The surface to be covered on NusB, a transcription antitermination protein from Gammaproteobacteria, is chemically mixed. Arginines and acidic side chains lie close together, with hydrophobic groups scattered among them, so a binder faces both signs of charge and some greasy surface at once. Here a 63-residue helical minibinder is mutated step by step, and each variant is compared with the incumbent, the best design so far. All structures and binding changes are computed, and none has been checked by measurement.

Target sequence: MQKPVPNAPRAPRQQANTPASRHKARRFAMQGVYEWQLSGNDPFEIEARYRVENAMHKVDLAYFHELLQQTTRRALELDAVYEPFLDRKIDQLNPVERSILRIGCYELVHHIEIPYPIVLDEAIELAKDFGATDSFKYINSILDEVAKKVRQTERNARKS

Starting binder: MSREEKIDRLARRLAKAMGIPFEEAREIIEEAYEEYEDGIFEDLDELDRFARAIARVRARRRQ

Here is the predicted structure of the unmutated complex.
């Protein structure tokens, strides 16, 4: 039987990257980014409120924190990534669509370890859950074009 | 300085800054410190910002 070691560093509390817990993190992050777009409130305040108001024991909290804070911090950078592929002016985007595109682009650019089909699938699910009836088709079309640009090596390997 | 002493010091600072009981502040800091140890927060400044945000949210819910 192992004896506890006093003052040892704590082991990580929970699995940080299970698909289910990261899926929940994306859902909360999309809602947080959406709220930030409309209110301009500090993302730390939004995150704290979500943490107090929701049961989050099954959520990848690290990923929720990262997605919310980095997407809002990098919003202009992320807009520049998807904007060339829009069929309308960026200020005419539905706020839900904008939040999903920002998160999707963040993952495509900054999380190359996540296969791009997974990024697209997760974005489609967000669009189905929170967007208008056909928003998922538009989101998919745009993110597929982004992937052609920023995931060329992975895309070529999958098509060989 | 031990982990518990660091948590106590941060909690005293939070309690004073937010005008909340030490025990509430310690609860908030202990959870945030665990998350800092897990790598969620980059540094103690982020931990402090988050802890203050939690305290403010709790205060608003109490009225």
């Amino acid at each position: 039987m192992q004896k506890p070691v006093p003052n040892a560093p704590r082991a990580p509390r929970q699995q940080a990257n299970t698909p289910a817990s990261r899926h929940k993190a994306r859902r909360f992050a999309m809602q947080g980014v959406y709220e930030w777009q409309l209110s301009g409130n500090d993302p730390f305040e939004i995150e704290a409120r979500y943490r107090v108001e929701n049961a989050m024991h099954k959520v990848d909290l690290a990923y929720f924190h990262e997605l919310l804070q980095q997407t809002t911090r990098r919003a202009l950078e992320l807009d520049a990534v998807y904007e060339p592929f829009l069929d309308r002016k960026i200020d005419q985007l539905n706020p839900v669509e904008r939040s999903i595109l920002r998160i999707g682009c963040y993952e495509l650019v900054h999380h190359i370890e996540i296969p791009y089909p997974i990024v697209l699938d997760e974005a489609i699910e967000l669009a189905k859950d929170f967007g208008a009836t056909d928003s998922f088709k538009y989101i998919n079309s745009i993110l597929d074009e982004v992937a052609k640009k920023v995931r060329q090596t992975e895309r070529n390997a999958r098509k060989s | 300085m031990s982990r518990e002493e660091k948590i106590d010091r941060l909690a005293r600072r939070l309690a004073k800054a937010m005008g909340i009981p030490f025990e509430e502040a310690r609860e908030i800091i202990e959870e945030a410190y665990e998350e800092y140890e897990d790598g969620i927060f980059e540094d103690l400044d982020e931990l402090d910002r988050f802890a203050r945000a939690i305290a403010r949210v709790r205060a608003r819910r109490r009225q």

## D38N, R49L and R61Y

The variant combining D38N, R49L and R61Y ranks far worse than the starting design, which stays the incumbent. Binder D38, in helix 2, originally pairs with target R13. In helix 3, binder R49 pairs with target D42 and rests on F44, while binder R61 pairs with target E53. The variant cannot be placed reliably. Lost charge pairing is a plausible cause, but no single mutation can be blamed.

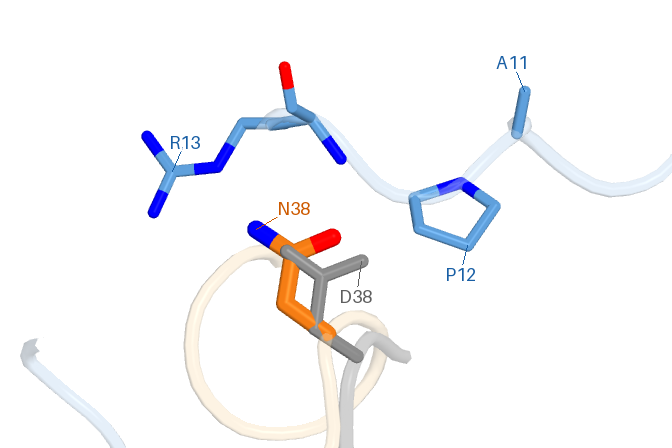
D38N laid onto the earlier design's pose near target A11, P12 and R13, with the old side chain gray, the new one orange and target residues blue. In every panel, a dashed line is a polar contact in that particular model; the discussion ignores those that don't recur across predictions.

## E35Y, R56F and V57K

With E35Y, R56F and V57K, predicted affinity decreases sharply, and the set is dropped. In the incumbent, binder E35 forms salt bridges with target R13 and R51, binder R56 pairs with target E45, and binder V57 lies against target A48, R49 and V52. No trustworthy complex emerges, perhaps because the mutations remove paired charges while adding a charge at a packing position.

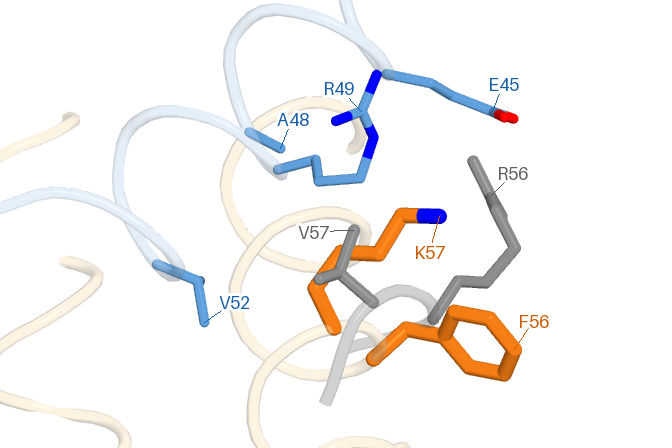
V57K and R56F beside target E45, A48, R49 and V52.

## I40V

I40V is predicted to strengthen binding and is carried forward. From the loop between binder helices 2 and 3, isoleucine touches target L61, A62 and H65, with a backbone hydrogen bond to H65. The shorter valine keeps only the packing against A62 and H65, and binder E31 loses its salt bridge to target R51. These losses do not explain the gain.

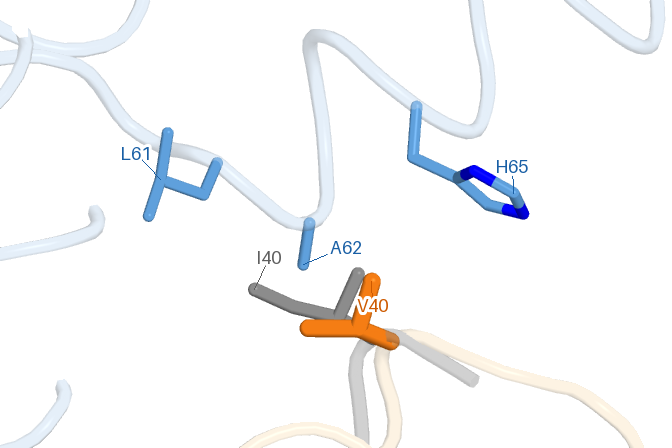
I40V with target L61, A62 and H65.

## F50W

The F50W variant underperforms in silico, so phenylalanine stays. Either ring, projecting from helix 3, contacts target F44, E47, A48 and R51. The larger indole finds no new partner and may fit this patch less comfortably, though the contacts alone do not show why.

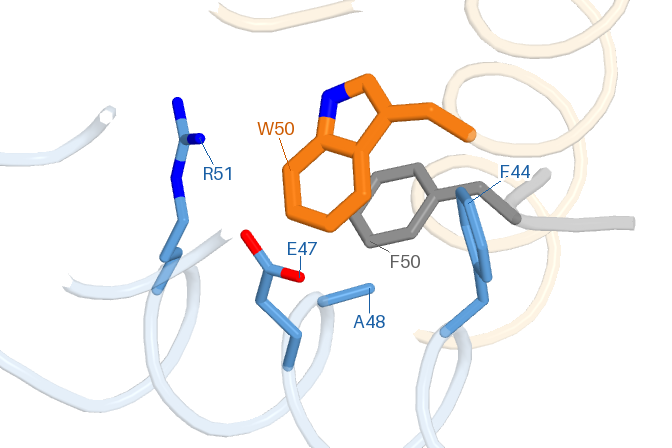
F50W among target F44, E47, A48 and R51.

## E4Y, E46V and A53I

Together, E4Y, E46V and A53I are expected to make a much weaker binder, and none is kept. Binder E4, in helix 1, has no lasting target contact. In helix 3, binder E46 touches target F44, hydrogen-bonds to H65 and pairs with R73, while binder A53 sits against target E45. The variant's placement is uncertain, leaving both lost polar contacts and added bulk as suspects.

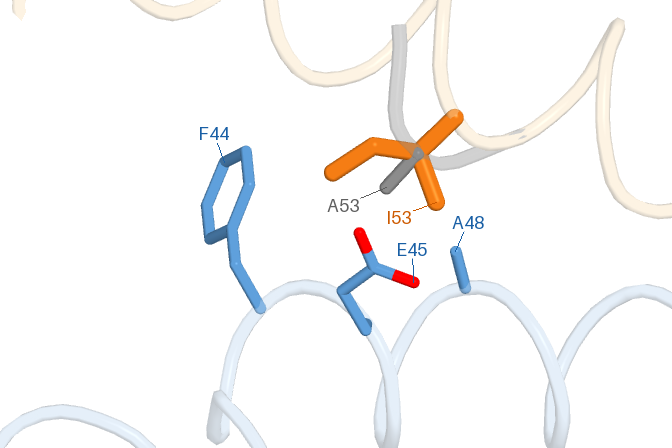
A53I next to target F44, E45 and A48.

## E35D

Predicted affinity increases greatly with E35D, which becomes the incumbent. Glutamate at this helix 2 position pairs with target R51, whereas aspartate engages both R13 and R51. Binder E31 also regains its salt bridge to target R51. The charge is unchanged, so the likely benefit is geometric: a side chain shorter by one methylene seems to hold the carboxylate better between the arginines.

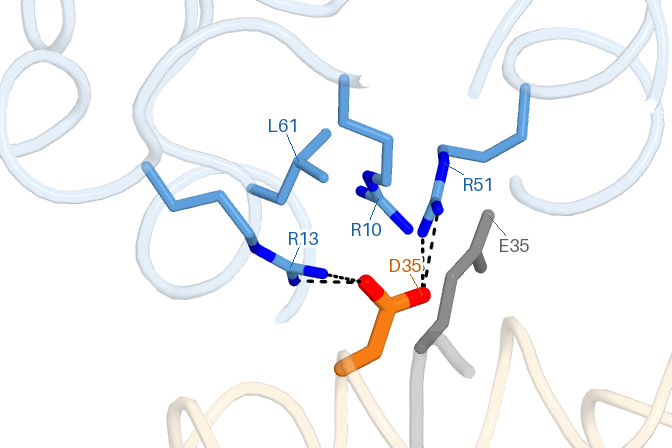
E35D with target R10, R13, R51 and L61.

## A53V

On its own, A53V ranks far worse and is discarded. Alanine only grazes target F44, E45 and A48, while valine presses against E45 and A48. Contacts shift elsewhere: binder I54 gains target V52 and binder V40 gains a backbone hydrogen bond to target H65, but binder V57 and R61 lose target A48 and V52, respectively. The branched side chain probably changes how helix 3 seats, and similar crowding could have affected the A53I variant.

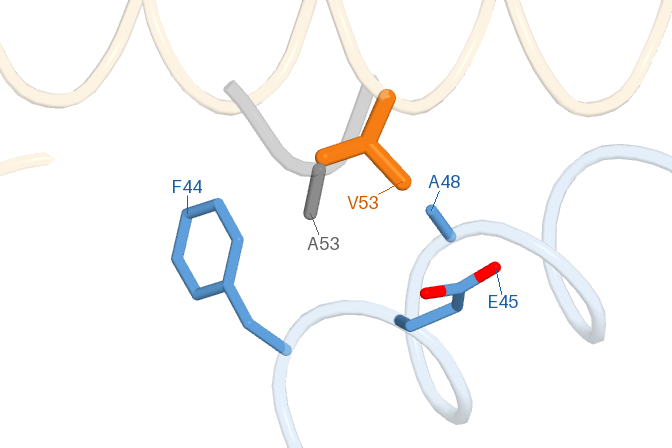
A53V facing target F44, E45 and A48.

## R26Y, E46V and F50Y

R26Y, E46V and F50Y leave predicted affinity about the same, and the incumbent stands. Binder position 26 has no steady partner either way. Binder V46 keeps target F44 but gives up H65 and R73, while binder Y50 preserves the ring's packing and adds a hydrogen bond to target R51. Binder E42 picks up target H65, and binder E31, E34 and R49 lose salt bridges. Gains and losses may cancel, or each may matter little.

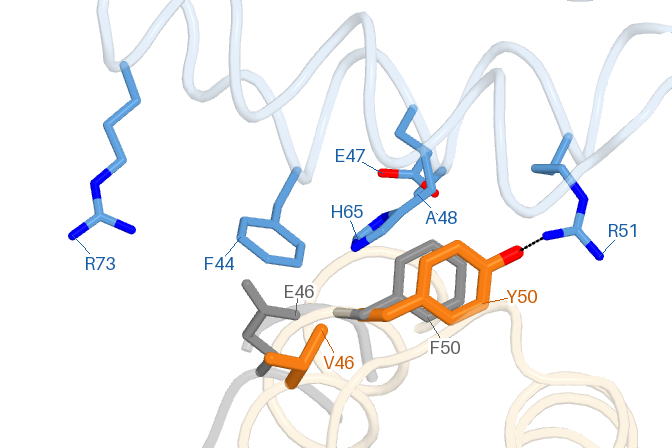
F50Y and E46V with target F44, E47, A48, R51, H65 and R73.

## E30S, E31G and R49Q

A variant carrying E30S, E31G and R49Q ranks about level with the incumbent and is not adopted. Binder position 30 makes no consistent contact before or after. Binder G31 cannot pair with target R51, and binder Q49 still touches target F44 but loses D42. Binder E34 also lets go of target R13. These salt bridges appear dispensable, at least in this combination.

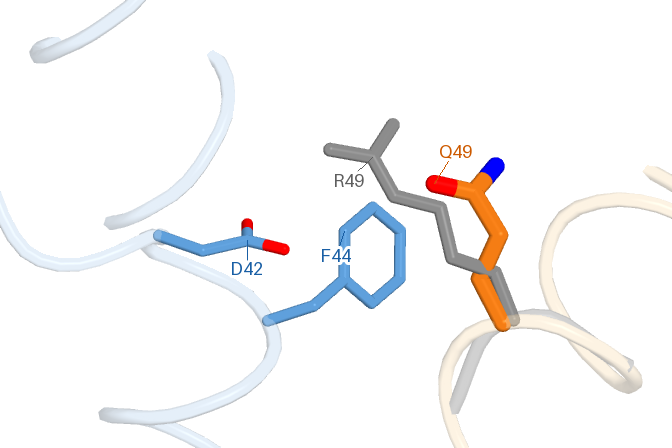
Binder R49Q beside target D42 and F44.

## G39W

G39W is predicted to weaken binding severely, so glycine remains. This binder loop residue only brushes target A62, and with tryptophan the binding mode is unresolved. Glycine allows backbone angles that other residues resist, so the loop may need that freedom, or it may lack room for an indole.

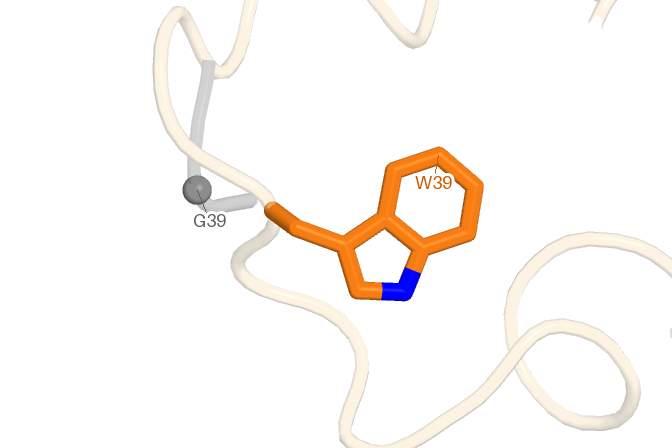
G39W in the binder loop, with no target residue close enough to be drawn.

## E34D, F50Y and I54L

The combination of E34D, F50Y and I54L outperforms the incumbent in silico and replaces it. Binder E34 had paired with target R10 and R13, whereas D34 scarcely reaches R10. Binder Y50 again adds a hydrogen bond to target R51, and binder L54 touches target A48 as isoleucine did. Target D42 switches partners from binder R49 to R56. The tyrosine hydroxyl may help, but F50Y also appeared in a neutral variant, so the credit belongs to the set.

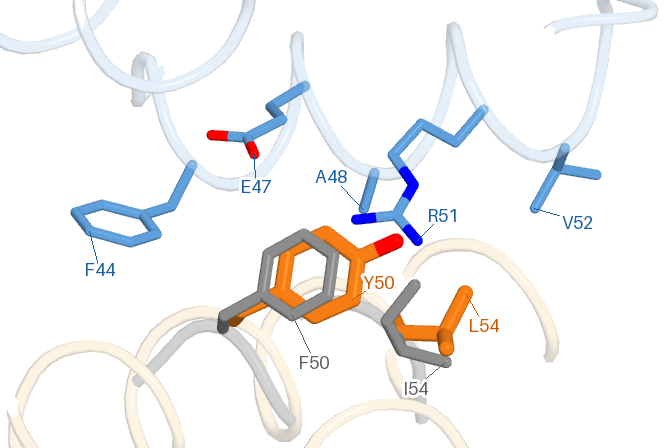
F50Y and I54L with target F44, E47, A48, R51 and V52.

## E42S

Predicted affinity is essentially unchanged by E42S, which is not kept. The loop glutamate makes only glancing contact with target Q70, and serine has no regular partner. Although binder D34 settles against target R10, position 42 itself looks peripheral.

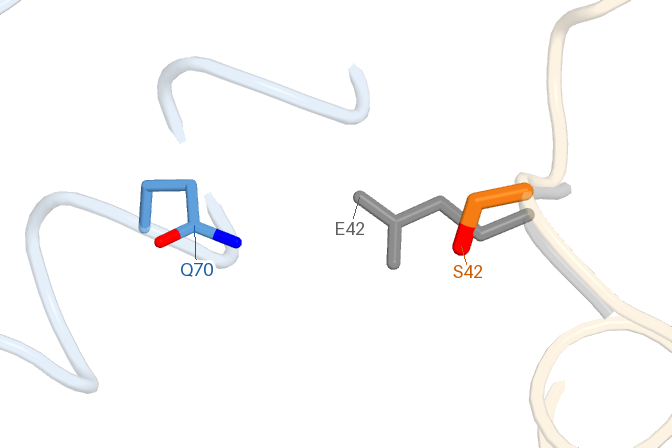
E42S near target Q70.

## D38E

D38E performs much like the incumbent in silico, so aspartate stays. Binder D38 pairs with target R10 and leans on R13, while the longer glutamate forms its salt bridge with R13. With neighboring arginines on a target loop, either acid can apparently find a partner.

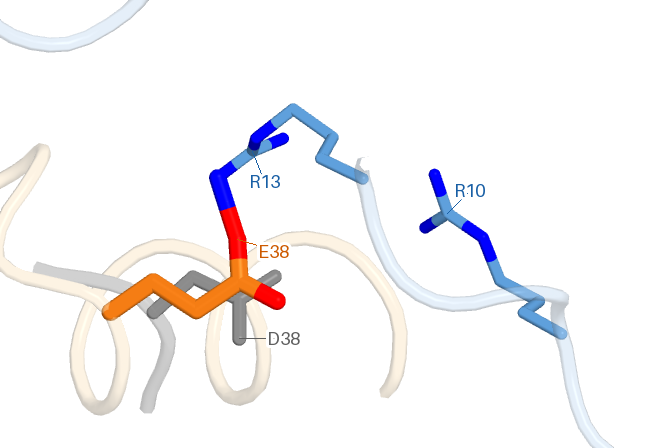
D38E with target R10 and R13.

## D34Q, D38W and G39M

The variant with D34Q, D38W and G39M is expected to be a far weaker binder and is set aside. Binder D34 and G39 had only faint contacts, with target R10 and A62 respectively, but binder D38 held a salt bridge to target R10. The new contacts cannot be assigned. Removing acids near the arginines and replacing the loop glycine could each contribute.

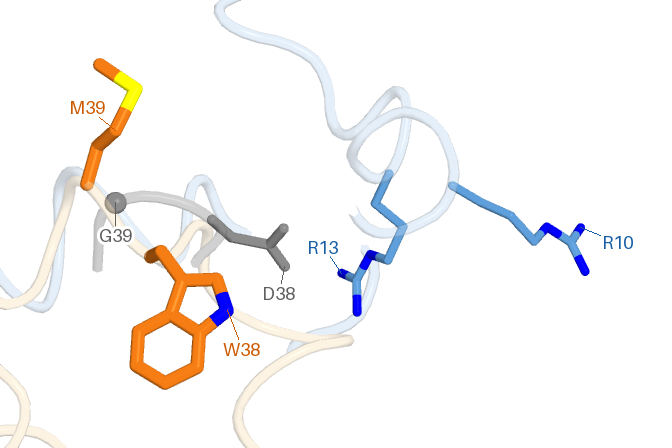
D38W and G39M near target R10 and R13.

## D35L, D38H and F41E

Predicted affinity decreases steeply under D35L, D38H and F41E, leaving the incumbent in place. The mutations remove the helix 2 carboxylates that pair with target R51 and R10, along with the loop ring that rests on target H65. With no dependable model of the complex, lost charge complementarity is a reasonable guess that cannot be separated from loss of the ring.

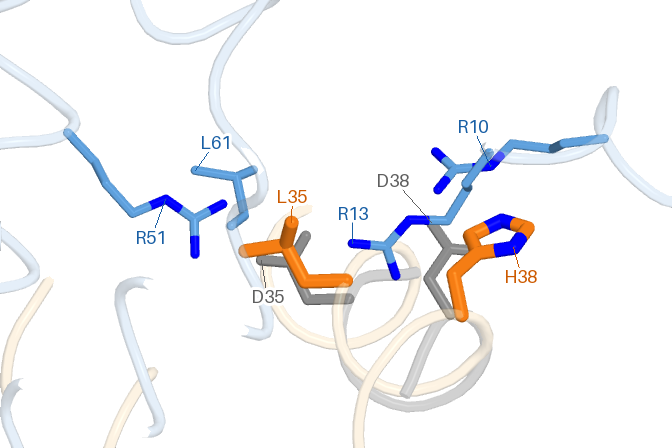
D35L and D38H laid onto the earlier design's pose, with target R10, R13, R51 and L61.

## Y50D, A53K and R61T

Y50D, A53K and R61T together rank far worse and are rejected. In the incumbent, binder Y50 covers target F44, E47, A48 and R51, binder A53 meets target F44 and E45, and binder R61 touches target V52 and pairs with E53. The variant has no convincing bound arrangement. Trading a ring for an acid near target E47, crowding binder position 53 and losing a salt bridge may all hurt.

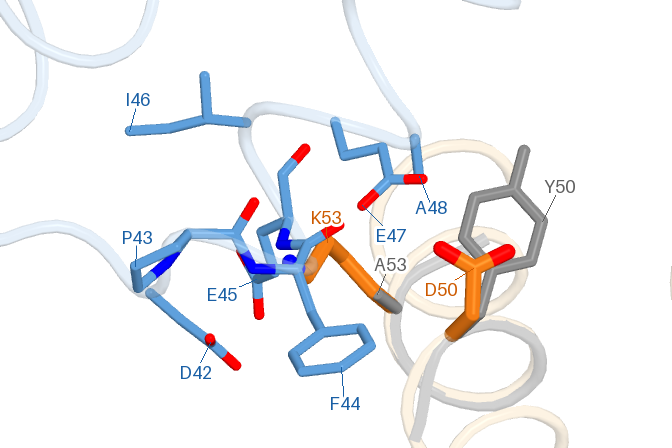
Y50D and A53K laid onto the earlier design's pose, along target D42 through A48.

## E46V

Alone, E46V ranks about the same as the incumbent and is not carried forward. Valine retains contact with target F44 but loses the hydrogen bond to H65. Binder E42 takes up that bond, possibly compensating, while binder V40 slips off target H65 and binder R3 and D34 approach target R10. This tolerance suggests that E46V was not the main liability when combined with E4Y and A53I.

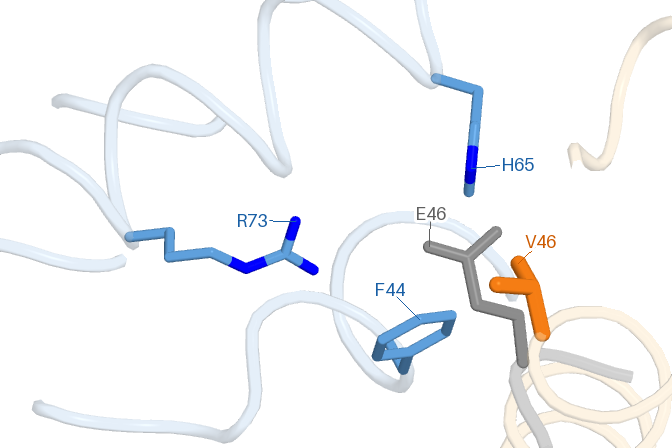
E46V with target F44, H65 and R73.

## What the target wants

The best design overall carries E34D, E35D, I40V, F50Y and I54L. It ranks far better than the start, and its interface is predicted with confidence.

Final binder: MSREEKIDRLARRLAKAMGIPFEEAREIIEEAYDDYEDGVFEDLDELDRYARALARVRARRRQ

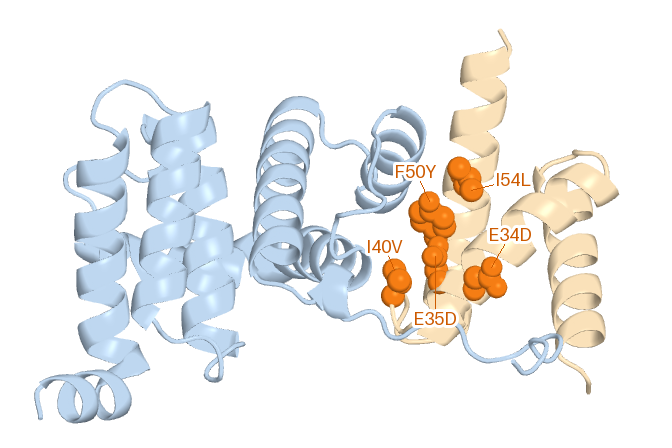
The final complex, with the target pale blue, the binder pale orange and side chains that differ from the start as orange spheres.

The predictions favor an acidic helix 2 facing target R10, R13 and R51. Aspartate at binder position 35 gives the clearest single gain, and position 38 accepts either acid. In the following loop, they favor G39 and V40, with V40 and F41 lying against target H65.

On helix 3, the preferred pattern is tyrosine or phenylalanine at 50, alanine at 53 and aliphatic residues at 54 and 57, covering the patch around target F44 and A48. Binder R56, R60 and R61 meet target D42, E45 and E53 in the model, though none is tested alone. Binder positions 31, 42, 46 and 49 appear more forgiving.

The predictions argue against enlarging binder A53, putting bulk at G39 or using tryptophan at 50. Removing the acid at 35 or 38 also looks risky, although that evidence comes only from combined mutations. Small residues deserve particular care here: even when they hardly touch the target, replacing them can sharply lower predicted affinity.